The target is Glucose-inhibited division protein B from Halomonas, possibly a single domain of it: MVVLALLALTACSDREEKVRQATLAVLVNQAEQLDGSRVATQGVVRHFEDPLHYWIEDEDLNRVEIFPHERIAPHLGETVRVVGVFEYSSAEGRRVTLESVEPIKTP

The starting binder is a nanobody, numbered sequentially along its chain: EVQLVESGGGLVQAGGSLRLSCAASGRNFRFFDFGWFRQAPGKERTFVARILSDGITTYYADSVKGRFTISRDNAKNTVYLQMNSLKPEDTAIYYCAAADIRYVRHDNTYWGQGTQVTVSS

Predicted structure:
């Protein structure tokens, strides 16, 4: 009984993907290794309107595109912490599909 | 697709001033954010200043705030870094960088070859 409960907890732990803490610099420099991972990162939200896209960036010009647009758009100009699935390909670049977004205070 | 050429570096005594220029060739200058970065011997390249494509929004590293001013002239396709009250720790190779805001998904950052700034005590 107790051993089965421990194995079940281990199995549940293996099924839940761990959120990786990563700076934007790490996401840019290790994009292939981190492709498909759940990540937590932060940056300032910017956009361009034609074509429409949103991204977060740091002061070193490291950038990751953010989707979906309707969830990130209210945070334009803010510094945010995001959690989501990171994806990279040479064709699509670096992107995070949001699971959560929270504004954080800038100094 | 964009080439960047820095100029204006040189030797200056502490307390002096220099103005760096970054000439950009290529089309669509107005769609680029520009930045200045610097690399001291044996150190990683670090952020100095950035000016956004709007020509108004600027950012500075804490170590240069109040001493350095970034600006851009879209008619001349040129970005400037006015450096005042120079200190020996400002000695580095200074690089201009450009990022096309239309294509963030792809690697669209361009770098110049750098210009040496040396500040003597």
């Amino acid at each position: 009984m107790v051993v089965l409960a421990l194995l079940a907890l281990t199995a549940c732990s293996d099924r839940e993907e761990k959120v990786r803490q990563a700076t934007l610099a790490v996401l840019v420099n290790q994009a292939e290794q981190l492709d498909g991972s759940r990540v937590a990162t932060q940056g300032v939200v910017r956009h361009f309107e034609d074509p429409l896209h949103y991204w977060i960036e740091d002061e070193d010009l490291n950038r990751v595109e953010i989707f979906p647009h309707e969830r990130i758009a209210p945070h334009l100009g803010e510094t945010v912490r995001v959690v989501g699935v990171f994806e990279y390909s040479s064709a699509e670049g670096r992107r995070v599909t949001l699971e959560s977004v929270e504004p954080i205070k800038t100094p | 697709e964009v080439q960047l050429v820095e100029s204006g570096g040189g030797l200056v005594q502490a307390g002096g001033s220099l103005r760096l220029s970054c000439a950009a060739s290529g089309r669509n200058f107005r769609f680029f954010d520009f930045g200045w970065f610097r690399q001291a011997p044996g150190k990683e390249r670090t952020f100095v200043a950035r000016i956004l494509s709007d020509g108004i929004t600027t950012y500075y590293a804490d170590s240069v705030k109040g001493r350095f001013t970034i600006s851009r002239d879209n008619a001349k396709n040129t970005v400037y870094l006015q450096m005042n009250s120079l200190k020996p720790e400002d000695t580095a190779i200074y690089y201009c960088a450009a990022a096309d805001i239309r294509y963030v998904r792809h690697d669209n950052t361009y770098w110049g070859q750098g210009t040496q700034v040396t500040v003597s005590s």

All structures and binding outcomes here are computed predictions, and none comes from an experiment.

Where does the T109I variant land relative to the starting design?

Prediction: On par. In the binder's CDR3 loop, T109 has no stable contact with the target, whereas isoleucine rests against target L61. Elsewhere, binder R105 stops packing against target E65, which may offset the new hydrophobic contact. The starting design remains the incumbent, the best design so far and the basis for the next variant.

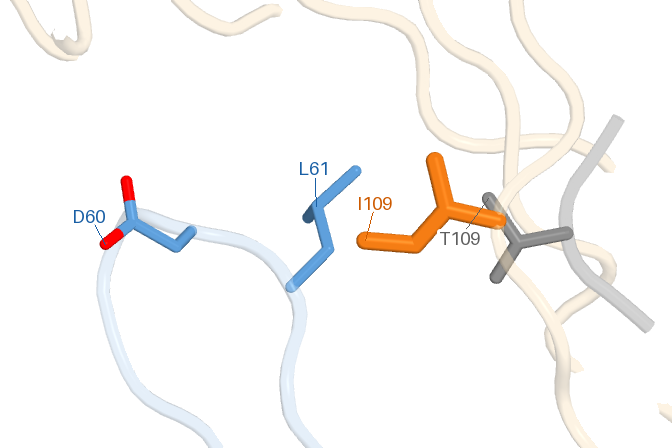
T109I near target D60 and L61, with the old side chain in gray, the new one in orange and target residues in blue. Here and below, any dashes link polar atoms that lie close in one sampled model; the text goes by what most predictions agree on, which may be fewer bonds.

How is binding affected by R50I?

Prediction: Negatively. R50, in CDR2, forms a salt bridge with target E57, hydrogen bonds to the backbone of target D58 and lies against target E59 and L61. Isoleucine is shorter and uncharged, and the variant cannot be placed reliably on the target. The site probably benefits from arginine's combination of charge and reach, and R50 stays.

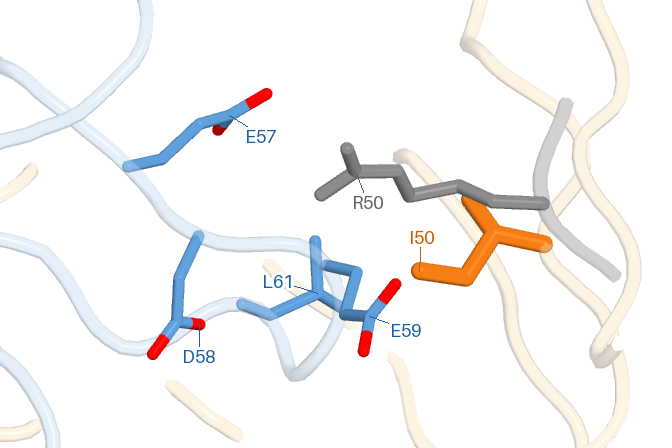
R50I beside target E57, D58, E59 and L61.

Does the D33Q/H106T variant bind the target more tightly than the incumbent does?

Prediction: No, less tightly. D33, in CDR1, makes salt bridges with target R46 and R63, while H106, in CDR3, touches target A91. No dependable binding arrangement emerges for the variant, which is dropped. Removing a negative charge beside the target's arginines is a plausible cause, although the histidine replacement could also contribute.

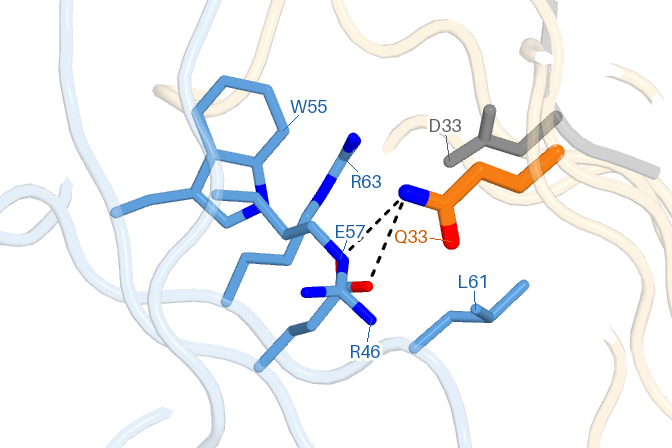
D33Q among target R46, W55, E57, L61 and R63.

Which bin does A99P/T109I belong in: stronger binder, weaker binder or no change?

Prediction: Stronger binder, by a wide margin. In CDR3, A99 only grazes target L61 and R63, but P99 and I109 both settle against that leucine. Binder D100 gains a backbone hydrogen bond to target R63, while binder D33 loses its salt bridge to the same arginine. Since T109I alone makes little difference, the proline appears to matter, either itself or together with I109, perhaps by stiffening the base of the loop. This variant becomes the incumbent.

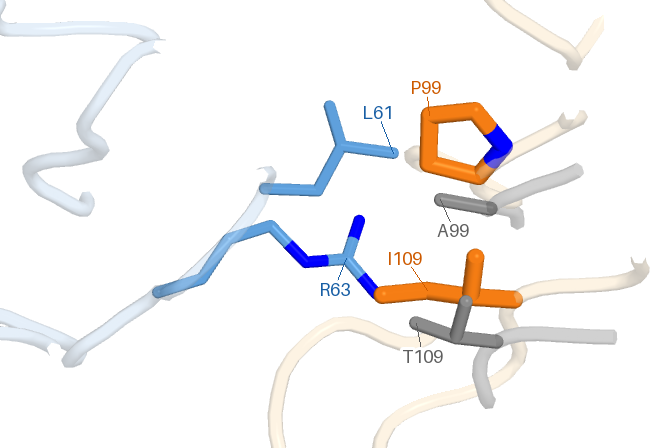
A99P and T109I with target L61 and R63.

Where does V104E/R105K fall relative to the incumbent?

Prediction: Far below it. In CDR3, V104 nestles among target H53, W55, R63 and E65, and R105 forms salt bridges with target E65 and E92. The variant has no trustworthy docked position and is discarded. Glutamate may be unwelcome in a partly aromatic site next to target E65, and lysine may not span the acids as arginine does, but the effects cannot be separated.

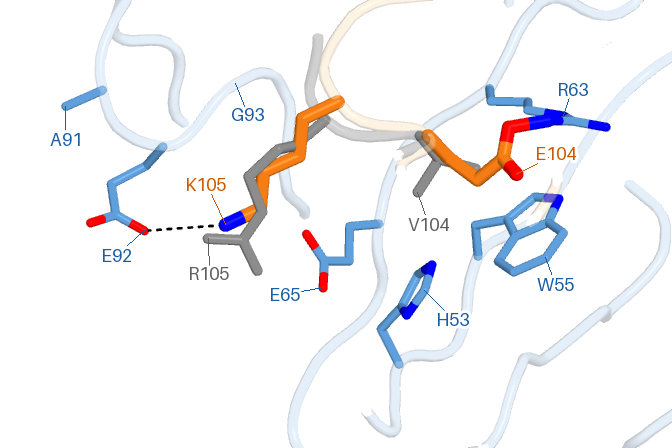
V104E and R105K with target residues including H53, W55, R63, E65 and E92.

How does R105Y/I109W affect binding?

Prediction: Very negatively. Tyrosine removes the charge with which binder R105 pairs with target E65 and E92. Tryptophan puts a much larger group where binder I109 meets target L61. The modelled complex is too uncertain to reveal new contacts, so lost attraction and crowding are both only possible explanations. Neither CDR3 mutation is kept.

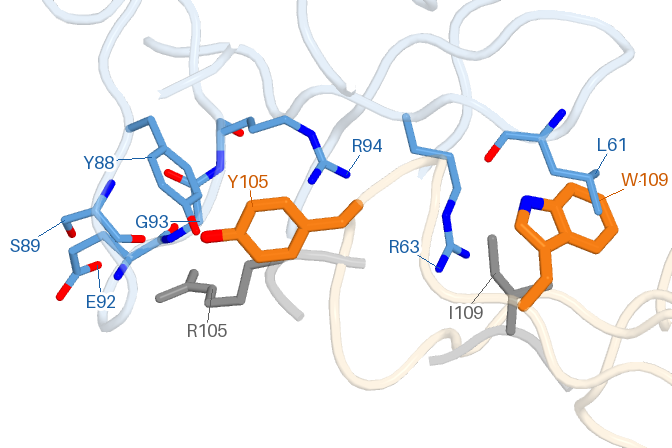
R105Y and I109W, laid onto the earlier design's pose, with target residues including L61, R63, E92 and R94.

Does the L52Y/I101V variant hold the target more tightly than the incumbent does?

Prediction: Yes, more tightly. In CDR2, Y52 lies against target R46 as leucine did. In CDR3, V101 keeps isoleucine's contacts with target F48 and W55 and its backbone hydrogen bond to target H53. The gains appear further along the loop: binder Y103 makes a backbone hydrogen bond to target R63, the backbones of binder R105 and target R94 pair up, and binder H106 meets target G93. An aromatic ring may suit arginine's flat face, or the smaller valine may let CDR3 sit closer. Both mutations are carried forward.

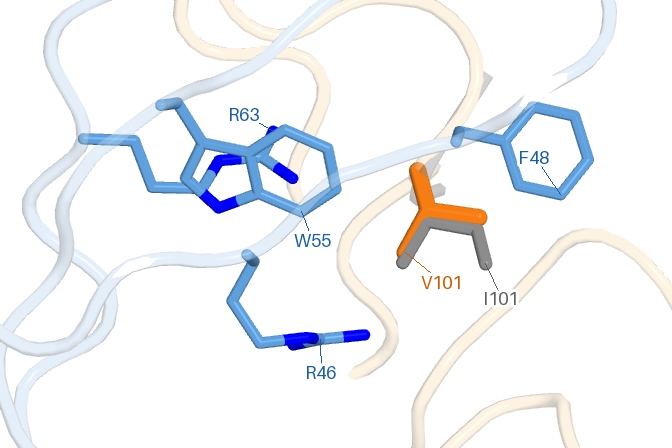
I101V with target R46, F48, W55 and R63.

Does R102S/R105K sort as a stronger binder, a weaker binder or no change?

Prediction: Much weaker binder. In CDR3, S102 still touches target F48, as R102 did. R105 lies along target E65, F67, E92 and G93, with a salt bridge to E65 and a backbone hydrogen bond to target R94, whereas K105 engages only E92, through packing and a salt bridge. Binder Y103 also loses its bond to target R63, and binder H106 leaves target G93. These losses suggest that lysine is a poor substitute here, though R102S may share the cost. The incumbent stands.

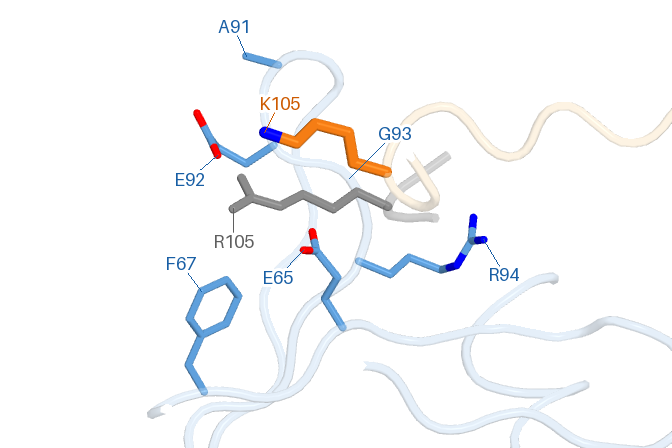
R105K with target E65, F67, A91, E92, G93 and R94.

Where does the N108G variant land against the incumbent?

Prediction: Far below it. Asparagine and glycine alike only brush target R63 from this CDR3 position. Yet binder R105 loses its packing and salt bridge with target E65, along with its backbone bond to target R94. Glycine's flexibility may loosen the loop shape that positions R105, so even a residue with little direct contact can matter. N108 is retained.

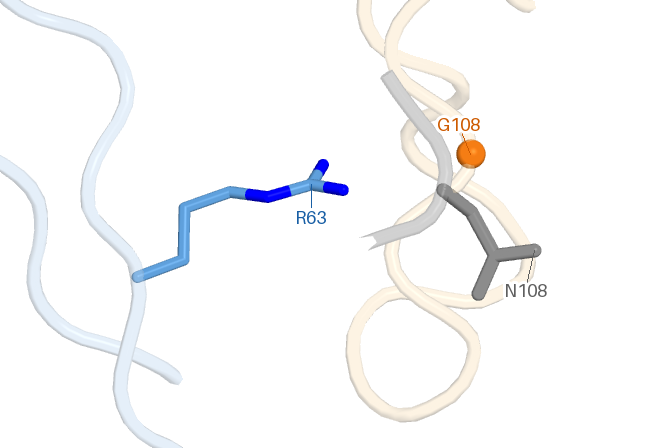
N108G next to target R63.

How is binding affected by P99H/R102N?

Prediction: Negatively, and severely. In the incumbent's CDR3, P99 rests on target L61 and R102 on target F48. Histidine gives up proline's backbone constraint, and asparagine offers less surface to an aromatic ring than arginine does. Either could be responsible, but the variant's placement is too doubtful to tell, and it is set aside.

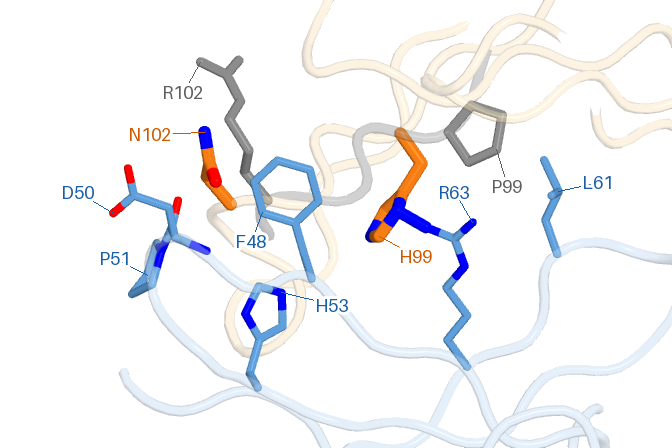
P99H and R102N with target residues including F48, H53, L61 and R63.

Does D33E/D107H bind more tightly than the incumbent?

Prediction: No, far less tightly. D33 in CDR1 forms a salt bridge with target R46, and D107 in CDR3 forms another with target R94. Glutamate preserves the charge but lengthens the side chain near the like-charged target E57, while histidine removes an acid altogether. With no reliable bound structure, either disturbance could explain the decline. Both aspartates stay.

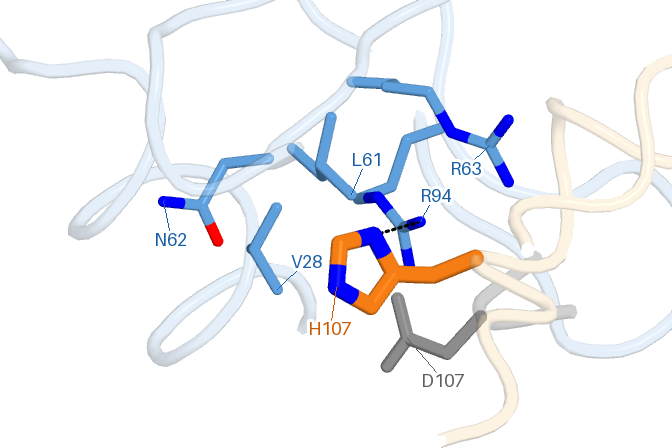
D107H with target V28, L61, N62, R63 and R94.

Into which bin does F29L go: stronger binder, weaker binder or no change?

Prediction: Stronger binder. Neither phenylalanine nor leucine at this CDR1 position makes lasting contact with the target. New hydrogen bonds appear in CDR3, from binder R105 to the backbone of target E92 and from binder H106 to the backbones of target S90 and G93. The effect is presumably indirect, and the contacts do not show how it arises. L29 joins the incumbent.

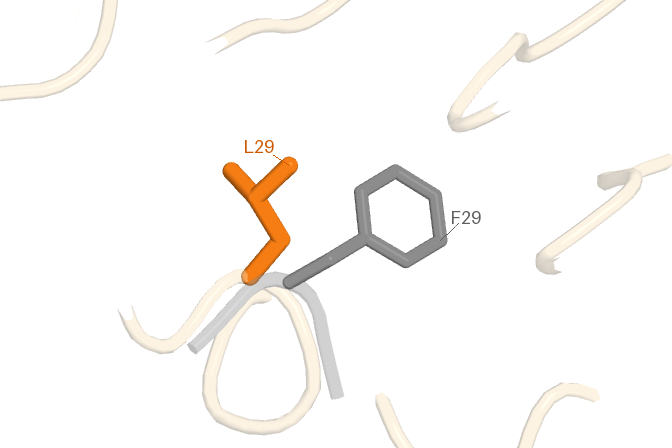
F29L, with no target residue near enough to be drawn.

Where does R102T/I109D stand relative to the incumbent?

Prediction: Far below it. These CDR3 mutations replace the arginine lying against target F48 and the isoleucine covering target L61, and no convincing complex results. Aspartate is a poor chemical partner for leucine, and threonine may cover the aromatic ring less well, but neither mutation is tested alone. The incumbent is unchanged.

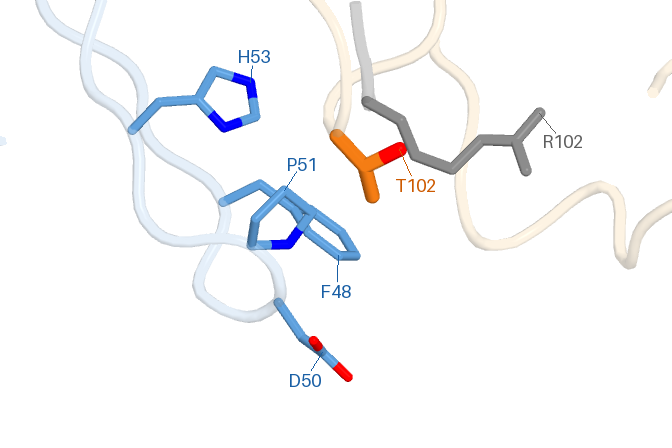
R102T with target F48, D50, P51 and H53.

What does R50F/Y103N do to binding?

Prediction: It weakens it greatly. In CDR2, F50 keeps arginine's contact with target L61 but cannot form its salt bridge with target E57. In CDR3, N103 just skims target H53 and lacks the backbone bond that Y103 makes to target R63. Binder F37 loses contact with target D60, and binder R105 and H106 lose hydrogen bonds to target R94 and S90, respectively. New contacts from binder D33 and P99 to target R63 apparently do not compensate, and the variant is dropped.

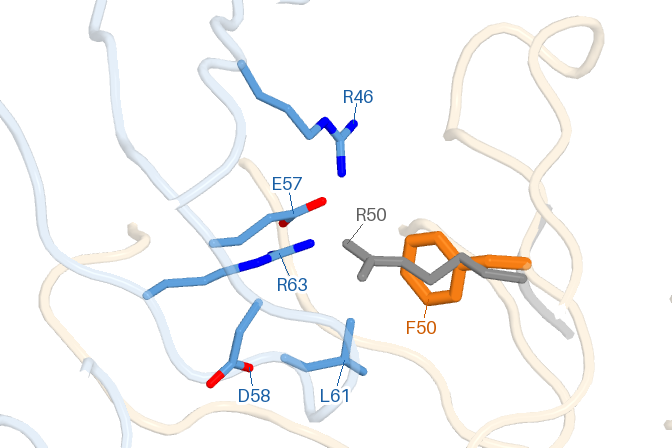
R50F with target R46, E57, D58, L61 and R63.

Does the R50K/Y52W variant bind the target more tightly than the incumbent does?

Prediction: No, much less tightly. In CDR2, K50 retains the salt bridge with target E57 and adds a hydrogen bond to the backbone of target D58, but gives up arginine's packing against target L61. W52 touches target V44 in addition to R46, while binder V104 loses contact with target E65. These modest shifts do not readily explain so large a drop, though keeping the charge is evidently not enough in this pairing. Neither mutation is adopted.

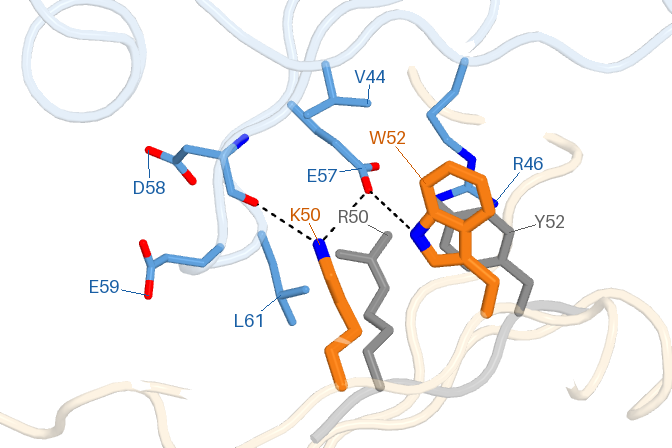
R50K and Y52W with target V44, R46, E57, D58, E59 and L61.

Is R50F/V104Q a stronger binder, a weaker binder or no change?

Prediction: A far weaker binder. Phenylalanine removes the CDR2 charge that pairs with target E57. Glutamine brings a longer, polar side chain to the CDR3 position where valine fits among target H53, W55, R63 and E65. The variant finds no well-defined position on the target, and either mutation or both may be the cause. The incumbent is kept.

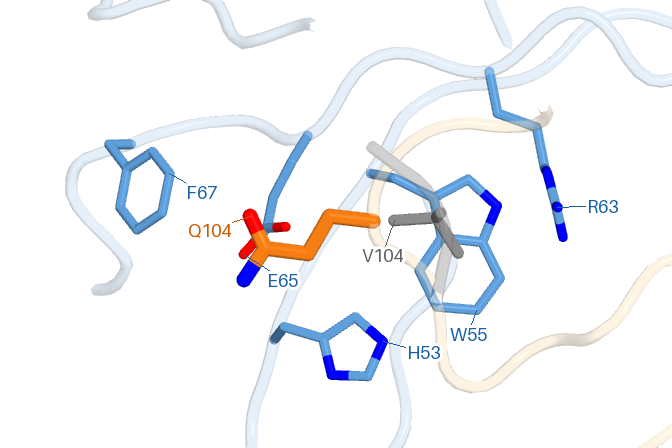
V104Q, laid onto the earlier design's pose, with target H53, W55, R63, E65 and F67.

The best design overall carries F29L/L52Y/A99P/I101V/T109I and is predicted to bind far better than the start, with a confidently modelled interface: EVQLVESGGGLVQAGGSLRLSCAASGRNLRFFDFGWFRQAPGKERTFVARIYSDGITTYYADSVKGRFTISRDNAKNTVYLQMNSLKPEDTAIYYCAAPDVRYVRHDNIYWGQGTQVTVSS

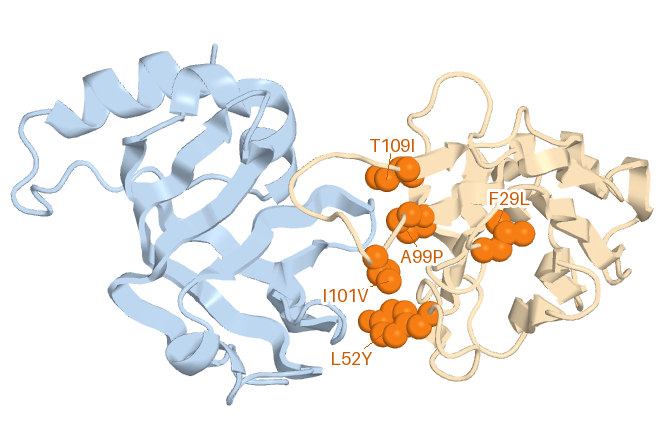
The whole final complex, with the target in pale blue, the binder in pale orange and the side chains that differ from the start as orange spheres.

The predictions favor a binder whose CDR3 covers the target's exposed hydrophobic residues with compact, nonpolar side chains: P99 and I109 against target L61, V101 against target F48 and W55, and V104 beside target H53 and W55. Binder F31 and R102 add packing on target F48, Y52 lies against target R46, and framework F37 and F47 meet the target's E59 to L61 stretch. Around these, the favored design matches charges, pairing binder D33 with target R46, binder R50 with target E57, binder R105 with target E65 and E92, and binder D107 with target R94. Backbone hydrogen bonds along CDR3 accompany each predicted gain, and binder N108 and L29 seem to help indirectly.

The predictions argue against replacing binder R50 or R105, even with lysine, and against glycine at 108. They also disfavor variants with polar or acidic side chains at 104, aspartate or tryptophan at 109, or replacements for binder D33, P99, R102 or D107. Of the unfavorable mutations, only R50I and N108G are tested alone, so the other cautions rest on paired changes.